Researcher: The target, a DNA-binding protein, has this sequence: MDSVMQQFSDWLKGTIKETLNKLLEIERDDGYNELMNATETCKFLGVDYSTFQKYRYSDDFPKELPAKRWSKRAIKKWLENQI

The starting antibody Fv is: VH: EVQLVESGGGLVQPGGSLRLSCATSGFTFSDYQMSWVRQPPGKALEWLGFIQNKSLGYTTEYSASVKGRFSISRDNSQSILYLQMNTLRAEDSATYYCARESDSSHSLDYWGQGTSVTVSS VL: DIVMTQSPSSLAVSAGEKVTMSCKSSQSLYALPRRGDGLAWYQQKPGQSPKLLIYWASNRESGVPDRFTGSGSGTDFTLTINGVQAEDLAVYYCKQYMYEPTFGGGTKLELK

Predicted starting complex, target first:
């Protein structure tokens, strides 16, 4: 029984799992700044611009900081909470 | 049948303002993210920004080239998309297109015919 | 900004020939998970607005003839027209949407 919500949930879980595995392998230096702009955040999450803008406005996504930055640490914590 | 029809283009002086309209039909307008794209005569396309659908609260994002000067809005009861252009410059001369974004492809699956804007003294 | 470089800027071929054109991005367009890269192709015939052909690098939009094939990944992408027809006379634009969207400069296809 596929629904749009189930397909999105399955895609999100797969993306999160892969991202977390990569971070566990490169714990000390993943090549990303602690404060990331929209482009860096899209690259870090592996999602396209439109998807990022949808995440950005979800209730549980980390809040935008001044100068349109997002905390890498907050993003990692958010990813962990999606499992 | 999905249709998008731009209007409101014309000749305007530098520093002036203009509001473009995009009348839509054939789909549930409030369910779709909408974009504006322009094309200077004989040149490539340039994305200007979008306004999100109802579920994302109709928030907007703009390209760096127009941010602060252009504003996107929508009238969901009349199914009309707007582009407010302020502080116009000669380099803003172009054909302006409205376009609908597909939820599955995240690409612009329907475009209007375009409306021409000429910024000239 | 992500720069999209298209080549050649124009080309002329005979009807029925196979055409390839290149689109290269200044950064990888890979989008997780297994969707395809954030790259689309648009066709703009003379005097008309653009029409979506290919999305996620290789998926044909509904109603697009199967002679149009998108391929490539990462930074290097190709649009192929297998058996060019007269109605394919147009400028072809690639567009990345992995980041703030940007278009390439276009490839103009002419028939001899």
């Amino acid at each position: 029984m596929d629904s749009v919500m189930q397909q999105f949930s399955d895609w999100l879980k797969g993306t999160i799992k892969e991202t977390l595995n990569k971070l566990l392998e490169i714990e000390r230096d993943d090549g990303y700044n602690e404060l990331m702009n929209a482009t860096e955040t899209c690259k870090f999450l592996g999602v396209d611009y439109s998807t990022f803008q949808k995440y950005r406005y979800s209730d549980d996504f980390p809040k935008e900081l001044p100068a349109k930055r997002w905390s890498k640490r907050a993003i990692k914590k958010w990813l962990e909470n999606q499992i | 049948e999905v249709q998008l029809v731009e209007s409101g283009g014309g000749l305007v002086q530098p520093g002036g303002s203009l509001r473009l309209s995009c009348a839509t039909s054939g789909f549930t307008f409030s369910d779709y993210q909408m974009s504006w794209v322009r094309q200077p005569p004989g040149k490539a396309l340039e994305w200007l920004g979008f306004i999100q659908n109802k579920s994302l609260g109709y928030t907007t994002e703009y390209s760096a080239s127009v941010k602060g000067r252009f504003s996107i809005s929508r009238d969901n009861s009349q199914s009309i998309l707007y582009l407010q252009m302020n502080t116009l410059r000669a380099e803003d001369s172009a054909t302006y297109y409205c376009a609908r974004e597909s939820d599955s492809s995240h690409s612009l699956d329907y475009w209007g015919q375009g409306t021409s804007v000429t910024v000239s003294s | 900004d992500i720069v999209m470089t298209q080549s050649p800027s124009s080309l002329a071929v005979s009807a029925g020939e196979k055409v390839t054109m290149s689109c290269k991005s200044s950064q990888s367009l890979y989008a997780l998970p297994r969707r395809g890269d954030g790259l689309a192709w648009y066709q703009q015939k003379p005097g008309q607005s653009p029409k979506l052909l290919i999305y996620w690098a290789s998926n044909r939009e509904s109603g697009v003839p199967d002679r149009f094939t998108g391929s490539g990944s990462g930074t290097d992408f190709t649009l192929t027209i297998n058996g060019v027809q007269a109605e394919d006379l147009a400028v072809y634009y690639c567009k990345q949407y992995m980041y703030e969207p940007t278009f390439g400069g276009g490839t103009k296809l002419e028939l001899k």

Where is the site?

Modeller: It spans helical residues between Thr39 and Tyr57, the Gly46–Val47–Asp48 loop and Lys68. H: and L: mark the binder's heavy and light chains, each numbered sequentially; unprefixed residues are the target's. All structures and binding effects are computed, and none is measured.

Researcher: The starting Fv has no reliable pose, so its contacts are unknown. Is H:Thr59→Asn + L:Tyr99→Phe, in CDR-H2 and CDR-L3, predicted to bind more strongly?

Modeller: Yes, it appears to, and becomes the incumbent. H:Asn59 rests against Tyr57, and L:Phe99 against Thr39, Cys42 and Lys43. Dropping the hydroxyl may suit that partly nonpolar patch, though either substitution could be responsible.

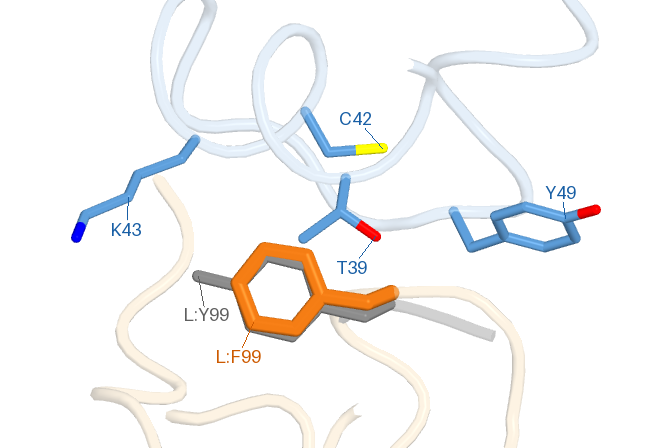
L:Tyr99→Phe near Thr39, Cys42, Lys43 and Tyr49, with old side chains gray, new ones orange and target residues blue. Throughout, dashed lines are the polar contacts of just the one model drawn; the text counts only contacts that most of the models share.

Researcher: L:Leu32, in CDR-L1, touches Gly46 and hydrogen-bonds to it, backbone to backbone. Would L:Leu32→Ile + L:Phe99→Trp tighten or loosen the grip?

Modeller: Loosen it greatly, the predictions say, leaving no dependable pose. Isoleucine's branching may disturb the backbone pairing, or tryptophan may overfill the patch by Cys42.

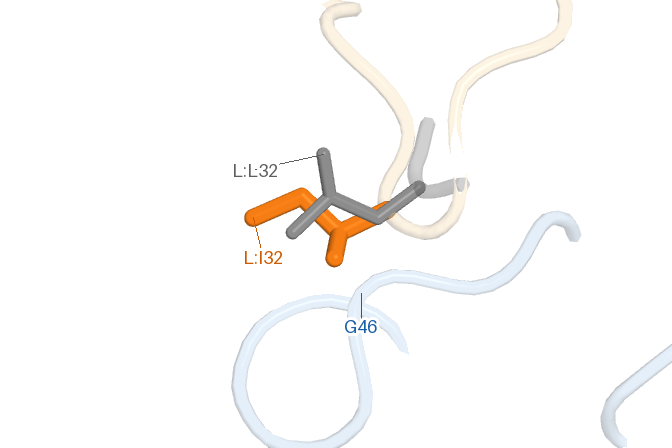
L:Leu32→Ile beside Gly46, overlaid on the incumbent's pose.

Researcher: H:Phe50, in CDR-H2, lies against Tyr49 and Gln53. Could you tell me whether H:Phe50→Trp + L:Leu32→Asp improves affinity?

Modeller: No, predicted affinity drops sharply, and the placement becomes uncertain. The larger ring may crowd Tyr49, while aspartate puts a charge where leucine meets Gly46.

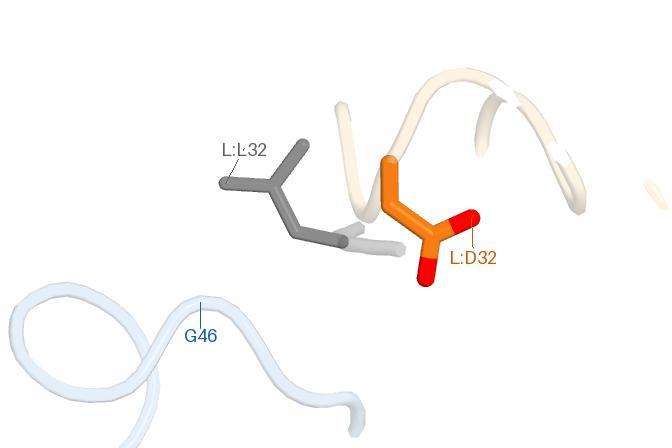
L:Leu32→Asp beside Gly46, overlaid on the incumbent's pose.

Researcher: L:Arg35 in CDR-L1 forms a salt bridge with Asp48, and L:Pro101 in CDR-L3 touches Tyr49. What verdict would you give L:Arg35→Ser + L:Pro101→Leu?

Modeller: Very unfavourable; modelled binding goes down, with no settled pose. Serine cannot form the bridge, and losing proline may relax the loop against Tyr49.

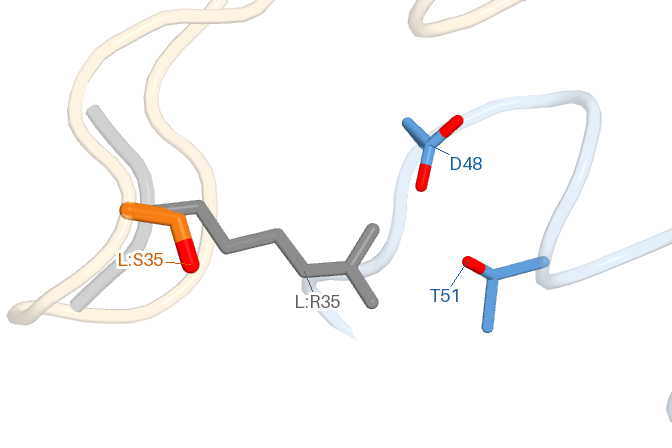
L:Arg35→Ser near Asp48 and Thr51, overlaid on the incumbent's pose.

Researcher: L:Ala31 grazes Gly46, and L:Tyr97 pairs its backbone with Tyr49's. Does the Fv bind better with L:Ala31→Asp + L:Tyr97→Thr?

Modeller: No, it is expected to bind far worse, and has no reliable placement. The new aspartate may be repelled by Asp48, or the tyrosine ring may be needed to support CDR-L3.

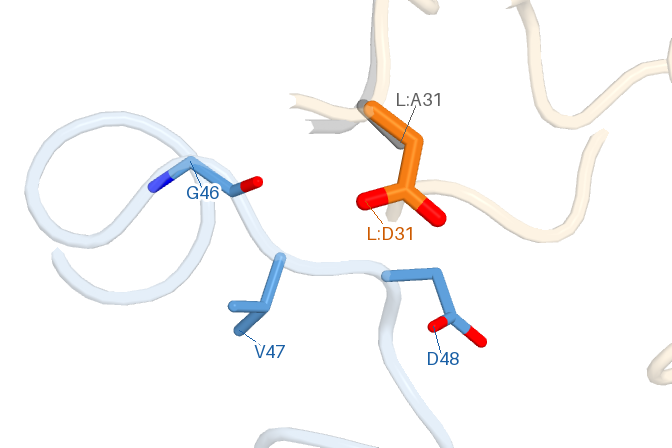
L:Ala31→Asp near Gly46, Val47 and Asp48, overlaid on the incumbent's pose.

Researcher: L:Glu100 leans on Tyr49, and L:Leu32 still meets Gly46. Is L:Leu32→Asn + L:Glu100→Val predicted to bind more strongly?

Modeller: No, it appears to bind much more weakly, without a clear pose. Both side chains become shorter and may lose their packing.

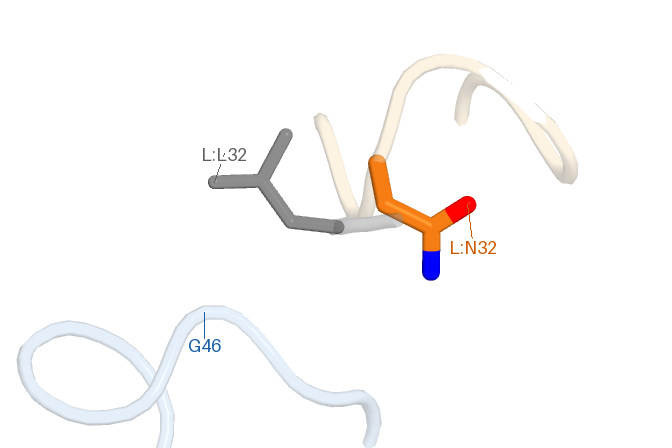
L:Leu32→Asn beside Gly46, overlaid on the incumbent's pose.

Researcher: In CDR-H2, H:Gln52 hydrogen-bonds to Gln53's backbone and H:Leu56 touches Lys54. Would H:Gln52→Tyr + H:Leu56→Glu tighten or loosen the grip?

Modeller: Loosen it considerably in the prediction, and no convincing pose remains. Tyrosine probably cannot reproduce the amide's bond, and any attraction between glutamate and Lys54 seems not to compensate.

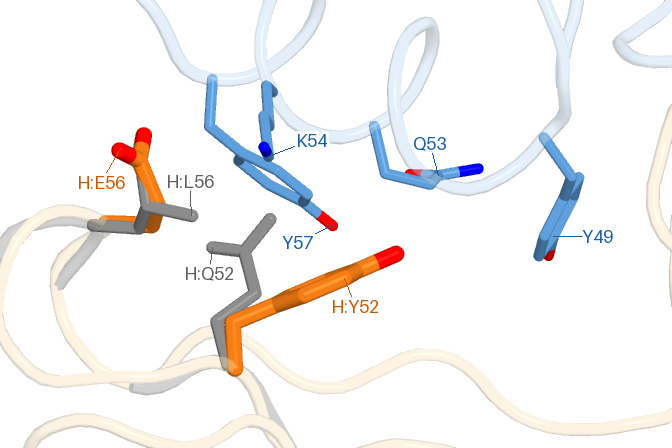
H:Gln52→Tyr + H:Leu56→Glu near Tyr49, Gln53, Lys54 and Tyr57, overlaid on the incumbent's pose.

Researcher: Does L:Leu32→Arg + L:Tyr97→His, at the backbone partners of Gly46 and Tyr49, improve affinity?

Modeller: No, computed affinity is about steady, so the incumbent stays. Both backbone bonds survive, L:Arg32 reaches Lys22, and L:His97 hydrogen-bonds to Asp48. L:Arg35 loses its salt bridge, so gains and losses may cancel.

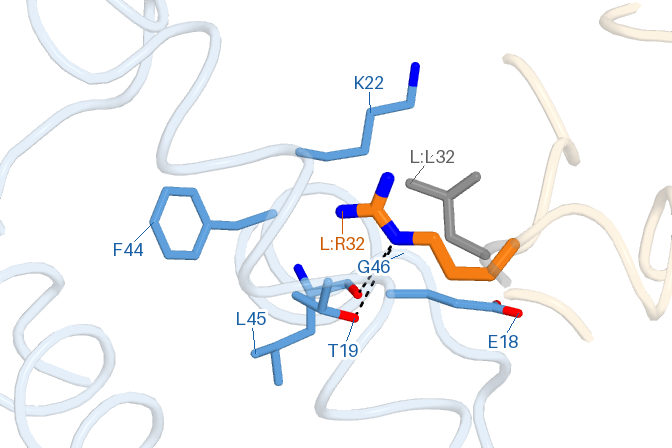
L:Leu32→Arg near Lys22, Phe44, Leu45 and Gly46, with the incumbent overlaid on the variant's pose.

Researcher: With L:Arg35 bridging to Asp48 and L:Phe99 covering Thr39, Cys42 and Lys43, what is your verdict on L:Arg35→Gln + L:Phe99→Leu?

Modeller: Unfavourable; predicted binding goes down and the pose is uncertain. Glutamine lacks the charge, and leucine may cover the helix less well than a flat ring.

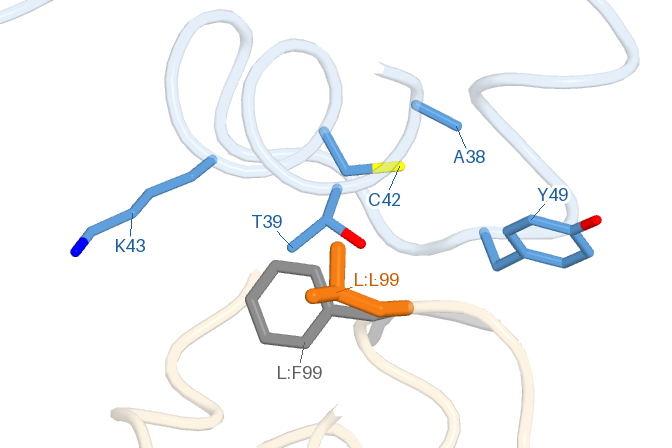
L:Phe99→Leu near Thr39, Cys42, Lys43 and Tyr49, overlaid on the incumbent's pose.

Researcher: L:Pro33 and L:Arg34, in CDR-L1, make no consistent target contact. Does the Fv bind better with L:Pro33→Met + L:Arg34→Asp?

Modeller: Yes, far better by prediction, making this the incumbent. L:Met33 lies against Gly46 and Val47 and bonds to Gly46's backbone, plausibly using the amide hydrogen that proline lacks. L:Gln27 gains a hydrogen bond to Lys43, L:Ala31 meets Val47, and L:Met98 meets Cys42.

The gain comes despite L:Asp34 sitting near the like-charged Asp48, and despite losing L:Arg35's salt bridge, L:Leu32's packing and H:Gln33's bond to Ser50. Neither substitution can be credited alone.

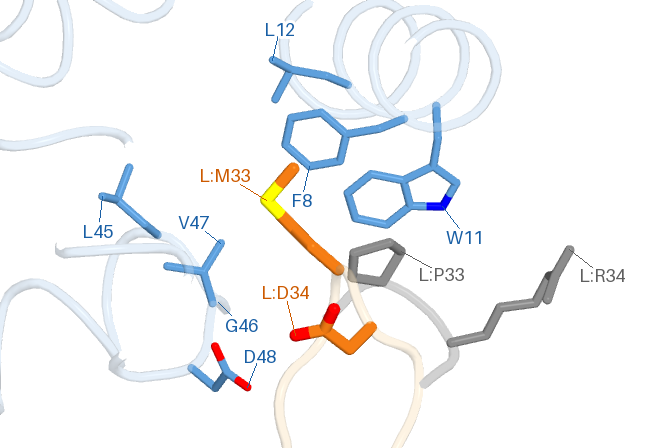
L:Pro33→Met + L:Arg34→Asp near Gly46, Val47 and Asp48, with the previous design overlaid on the variant's pose.

Researcher: H:Leu56 still touches Lys54, and L:Tyr97 pairs with Tyr49's backbone. Is H:Leu56→Arg + L:Tyr97→Pro predicted to bind more strongly?

Modeller: No, it appears far weaker and has no trustworthy pose. Arginine may repel Lys54, and proline may distort the backbone pairing.

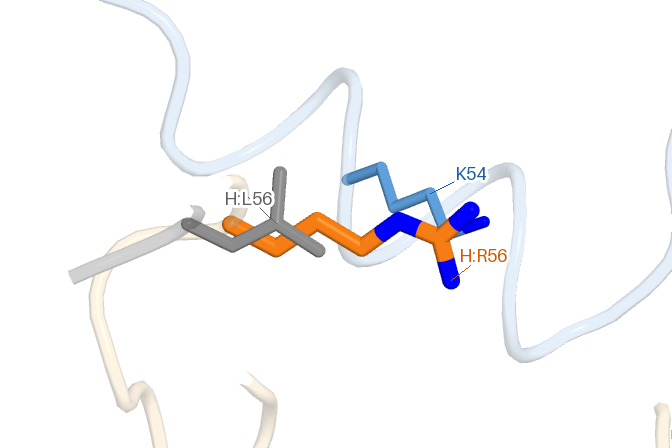
H:Leu56→Arg beside Lys54, overlaid on the incumbent's pose.

Researcher: H:Asn59 rests on Tyr57, and L:Met33 on Gly46 and Val47. Would H:Asn59→Thr + L:Met33→Ser tighten or loosen the grip?

Modeller: The expectation is a much looser grip. Threonine still touches Tyr57, and serine keeps the backbone bond but loses methionine's packing, suggesting that the bond alone is insufficient. H:Gln52 also loses its bond to Gln53, although L:Asp34 gains one to Thr51.

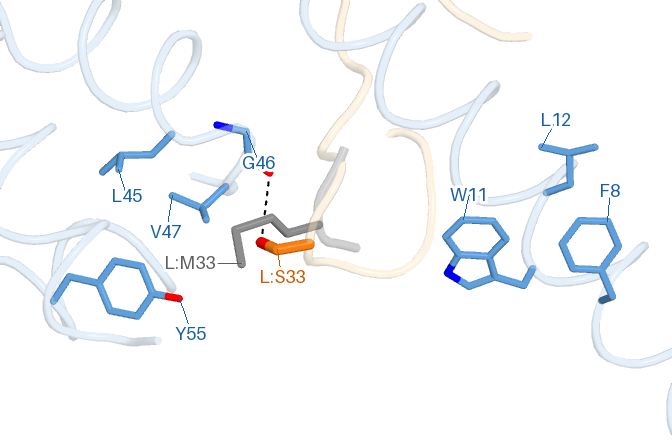
L:Met33→Ser near Trp11, Leu45, Gly46 and Val47.

Researcher: H:His106, in CDR-H3, hydrogen-bonds to Asp48 and lies against it and Ser50. Does H:His106→Ser + L:Met33→Phe, also replacing the methionine on Val47, improve affinity?

Modeller: No, modelled affinity drops steeply. L:Phe33 keeps methionine's contacts and adds Thr15, Glu18 and Thr19, while H:Gln33 regains Ser50. H:Ser106 keeps the hydrogen bond but loses the packing. That loss may dominate, or phenylalanine may fit poorly despite touching more.

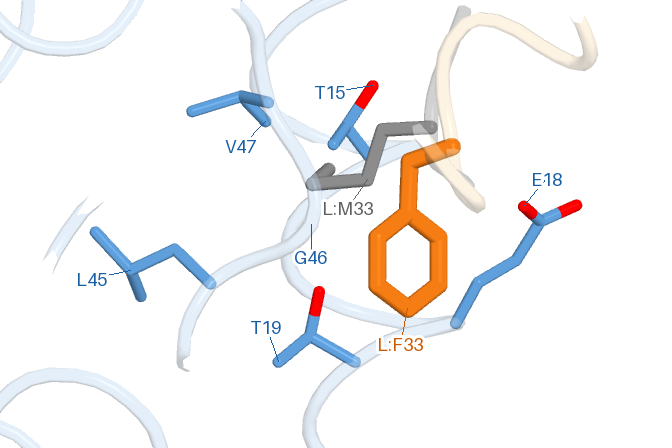
L:Met33→Phe near Thr15, Glu18, Thr19, Gly46 and Val47, with the incumbent overlaid on the variant's pose.

Researcher: H:Glu101, in CDR-H3, hydrogen-bonds to Ser50, and L:Leu32 now has only its backbone bond to Gly46. What verdict for H:Glu101→Gln + L:Leu32→Arg?

Modeller: Favourable; predicted binding goes up, and this becomes the incumbent. H:Gln101 keeps the Ser50 bond while shedding a negative charge, which may help near Asp48. L:Arg32 retains the Gly46 bond, packs there, and adds a bond to Phe44's backbone; L:Ala31 now touches Asp48. Arginine's earlier pairing is neutral, so the gain may depend on its partner or the altered loop.

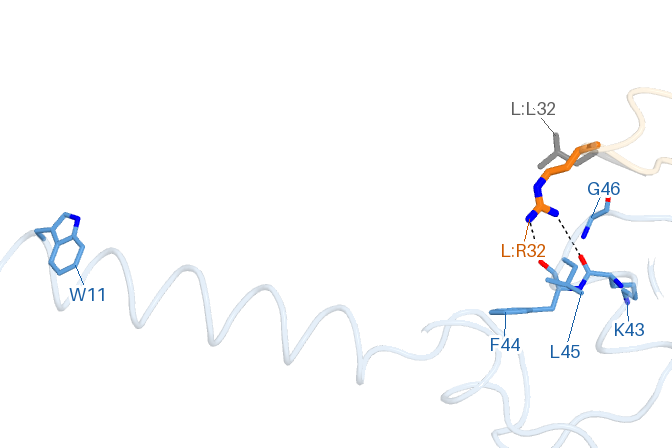
L:Leu32→Arg near Lys43, Phe44, Leu45 and Gly46.

Researcher: L:Met98 lies on Val47 and Asp48 and pairs with Tyr49's backbone, while L:Glu100 touches Tyr49. Does the Fv bind better with L:Met98→Leu + L:Glu100→Leu?

Modeller: No, far worse in the model. Both keep their Tyr49 contacts, but L:Leu98 loses Val47. H:Phe50, H:Gln52 and H:Glu61 all lose Gln53, with H:Glu61 now meeting Tyr49. The substitutions may shift how the heavy chain sits.

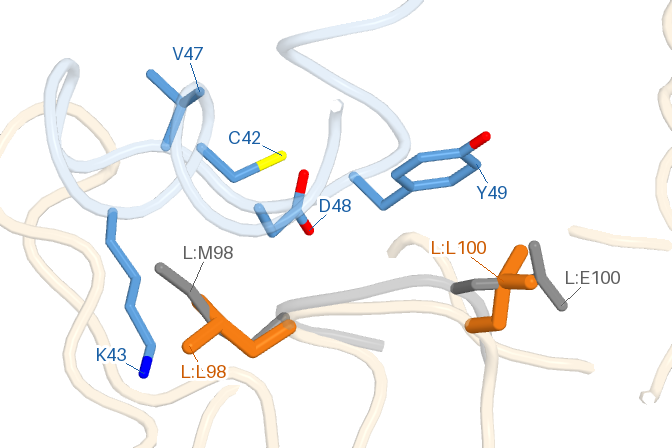
L:Met98→Leu + L:Glu100→Leu near Val47, Asp48 and Tyr49.

Researcher: Which design is best overall, and what does this target want?

Modeller: The best carries H:Thr59→Asn + H:Glu101→Gln + L:Leu32→Arg + L:Pro33→Met + L:Arg34→Asp + L:Tyr99→Phe. It is predicted to bind far better than the start, with moderate confidence in its interface: VH: EVQLVESGGGLVQPGGSLRLSCATSGFTFSDYQMSWVRQPPGKALEWLGFIQNKSLGYNTEYSASVKGRFSISRDNSQSILYLQMNTLRAEDSATYYCARQSDSSHSLDYWGQGTSVTVSS VL: DIVMTQSPSSLAVSAGEKVTMSCKSSQSLYARMDRGDGLAWYQQKPGQSPKLLIYWASNRESGVPDRFTGSGSGTDFTLTINGVQAEDLAVYYCKQYMFEPTFGGGTKLELK

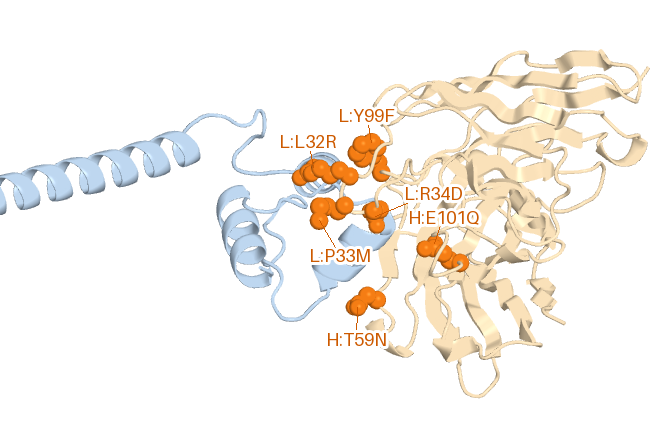
The final complex, with the target pale blue, the binder pale orange and changed side chains as orange spheres.

Modeller: The predictions favour backbone pairing with Gly46 through L:32 and L:33, and with Tyr49 through L:97 and L:98. Around those bonds they favour long side chains: arginine at L:32 reaching Phe44, and methionines at L:33 and L:98 covering Val47. L:Phe99 supplies a flat ring over Cys42, while H:Trp47, H:Phe50, L:Glu100 and L:Pro101 surround Tyr49.

The preferred heavy chain offers H:His106 to Asp48, neutral amides at H:101, H:52 and H:59 to Ser50, Gln53 and Tyr57, and leucine at H:56 to Lys54. Framework H:Glu61 forms a salt bridge with Arg56, whereas L:Arg35's bridge seems dispensable.

They disfavour tryptophan at H:50 or L:99, charge at H:56, proline at L:33 or L:97, shorter residues at L:32, and serines that keep a hydrogen bond but give up packing. Every variant pairs two substitutions, so each individual preference remains an inference.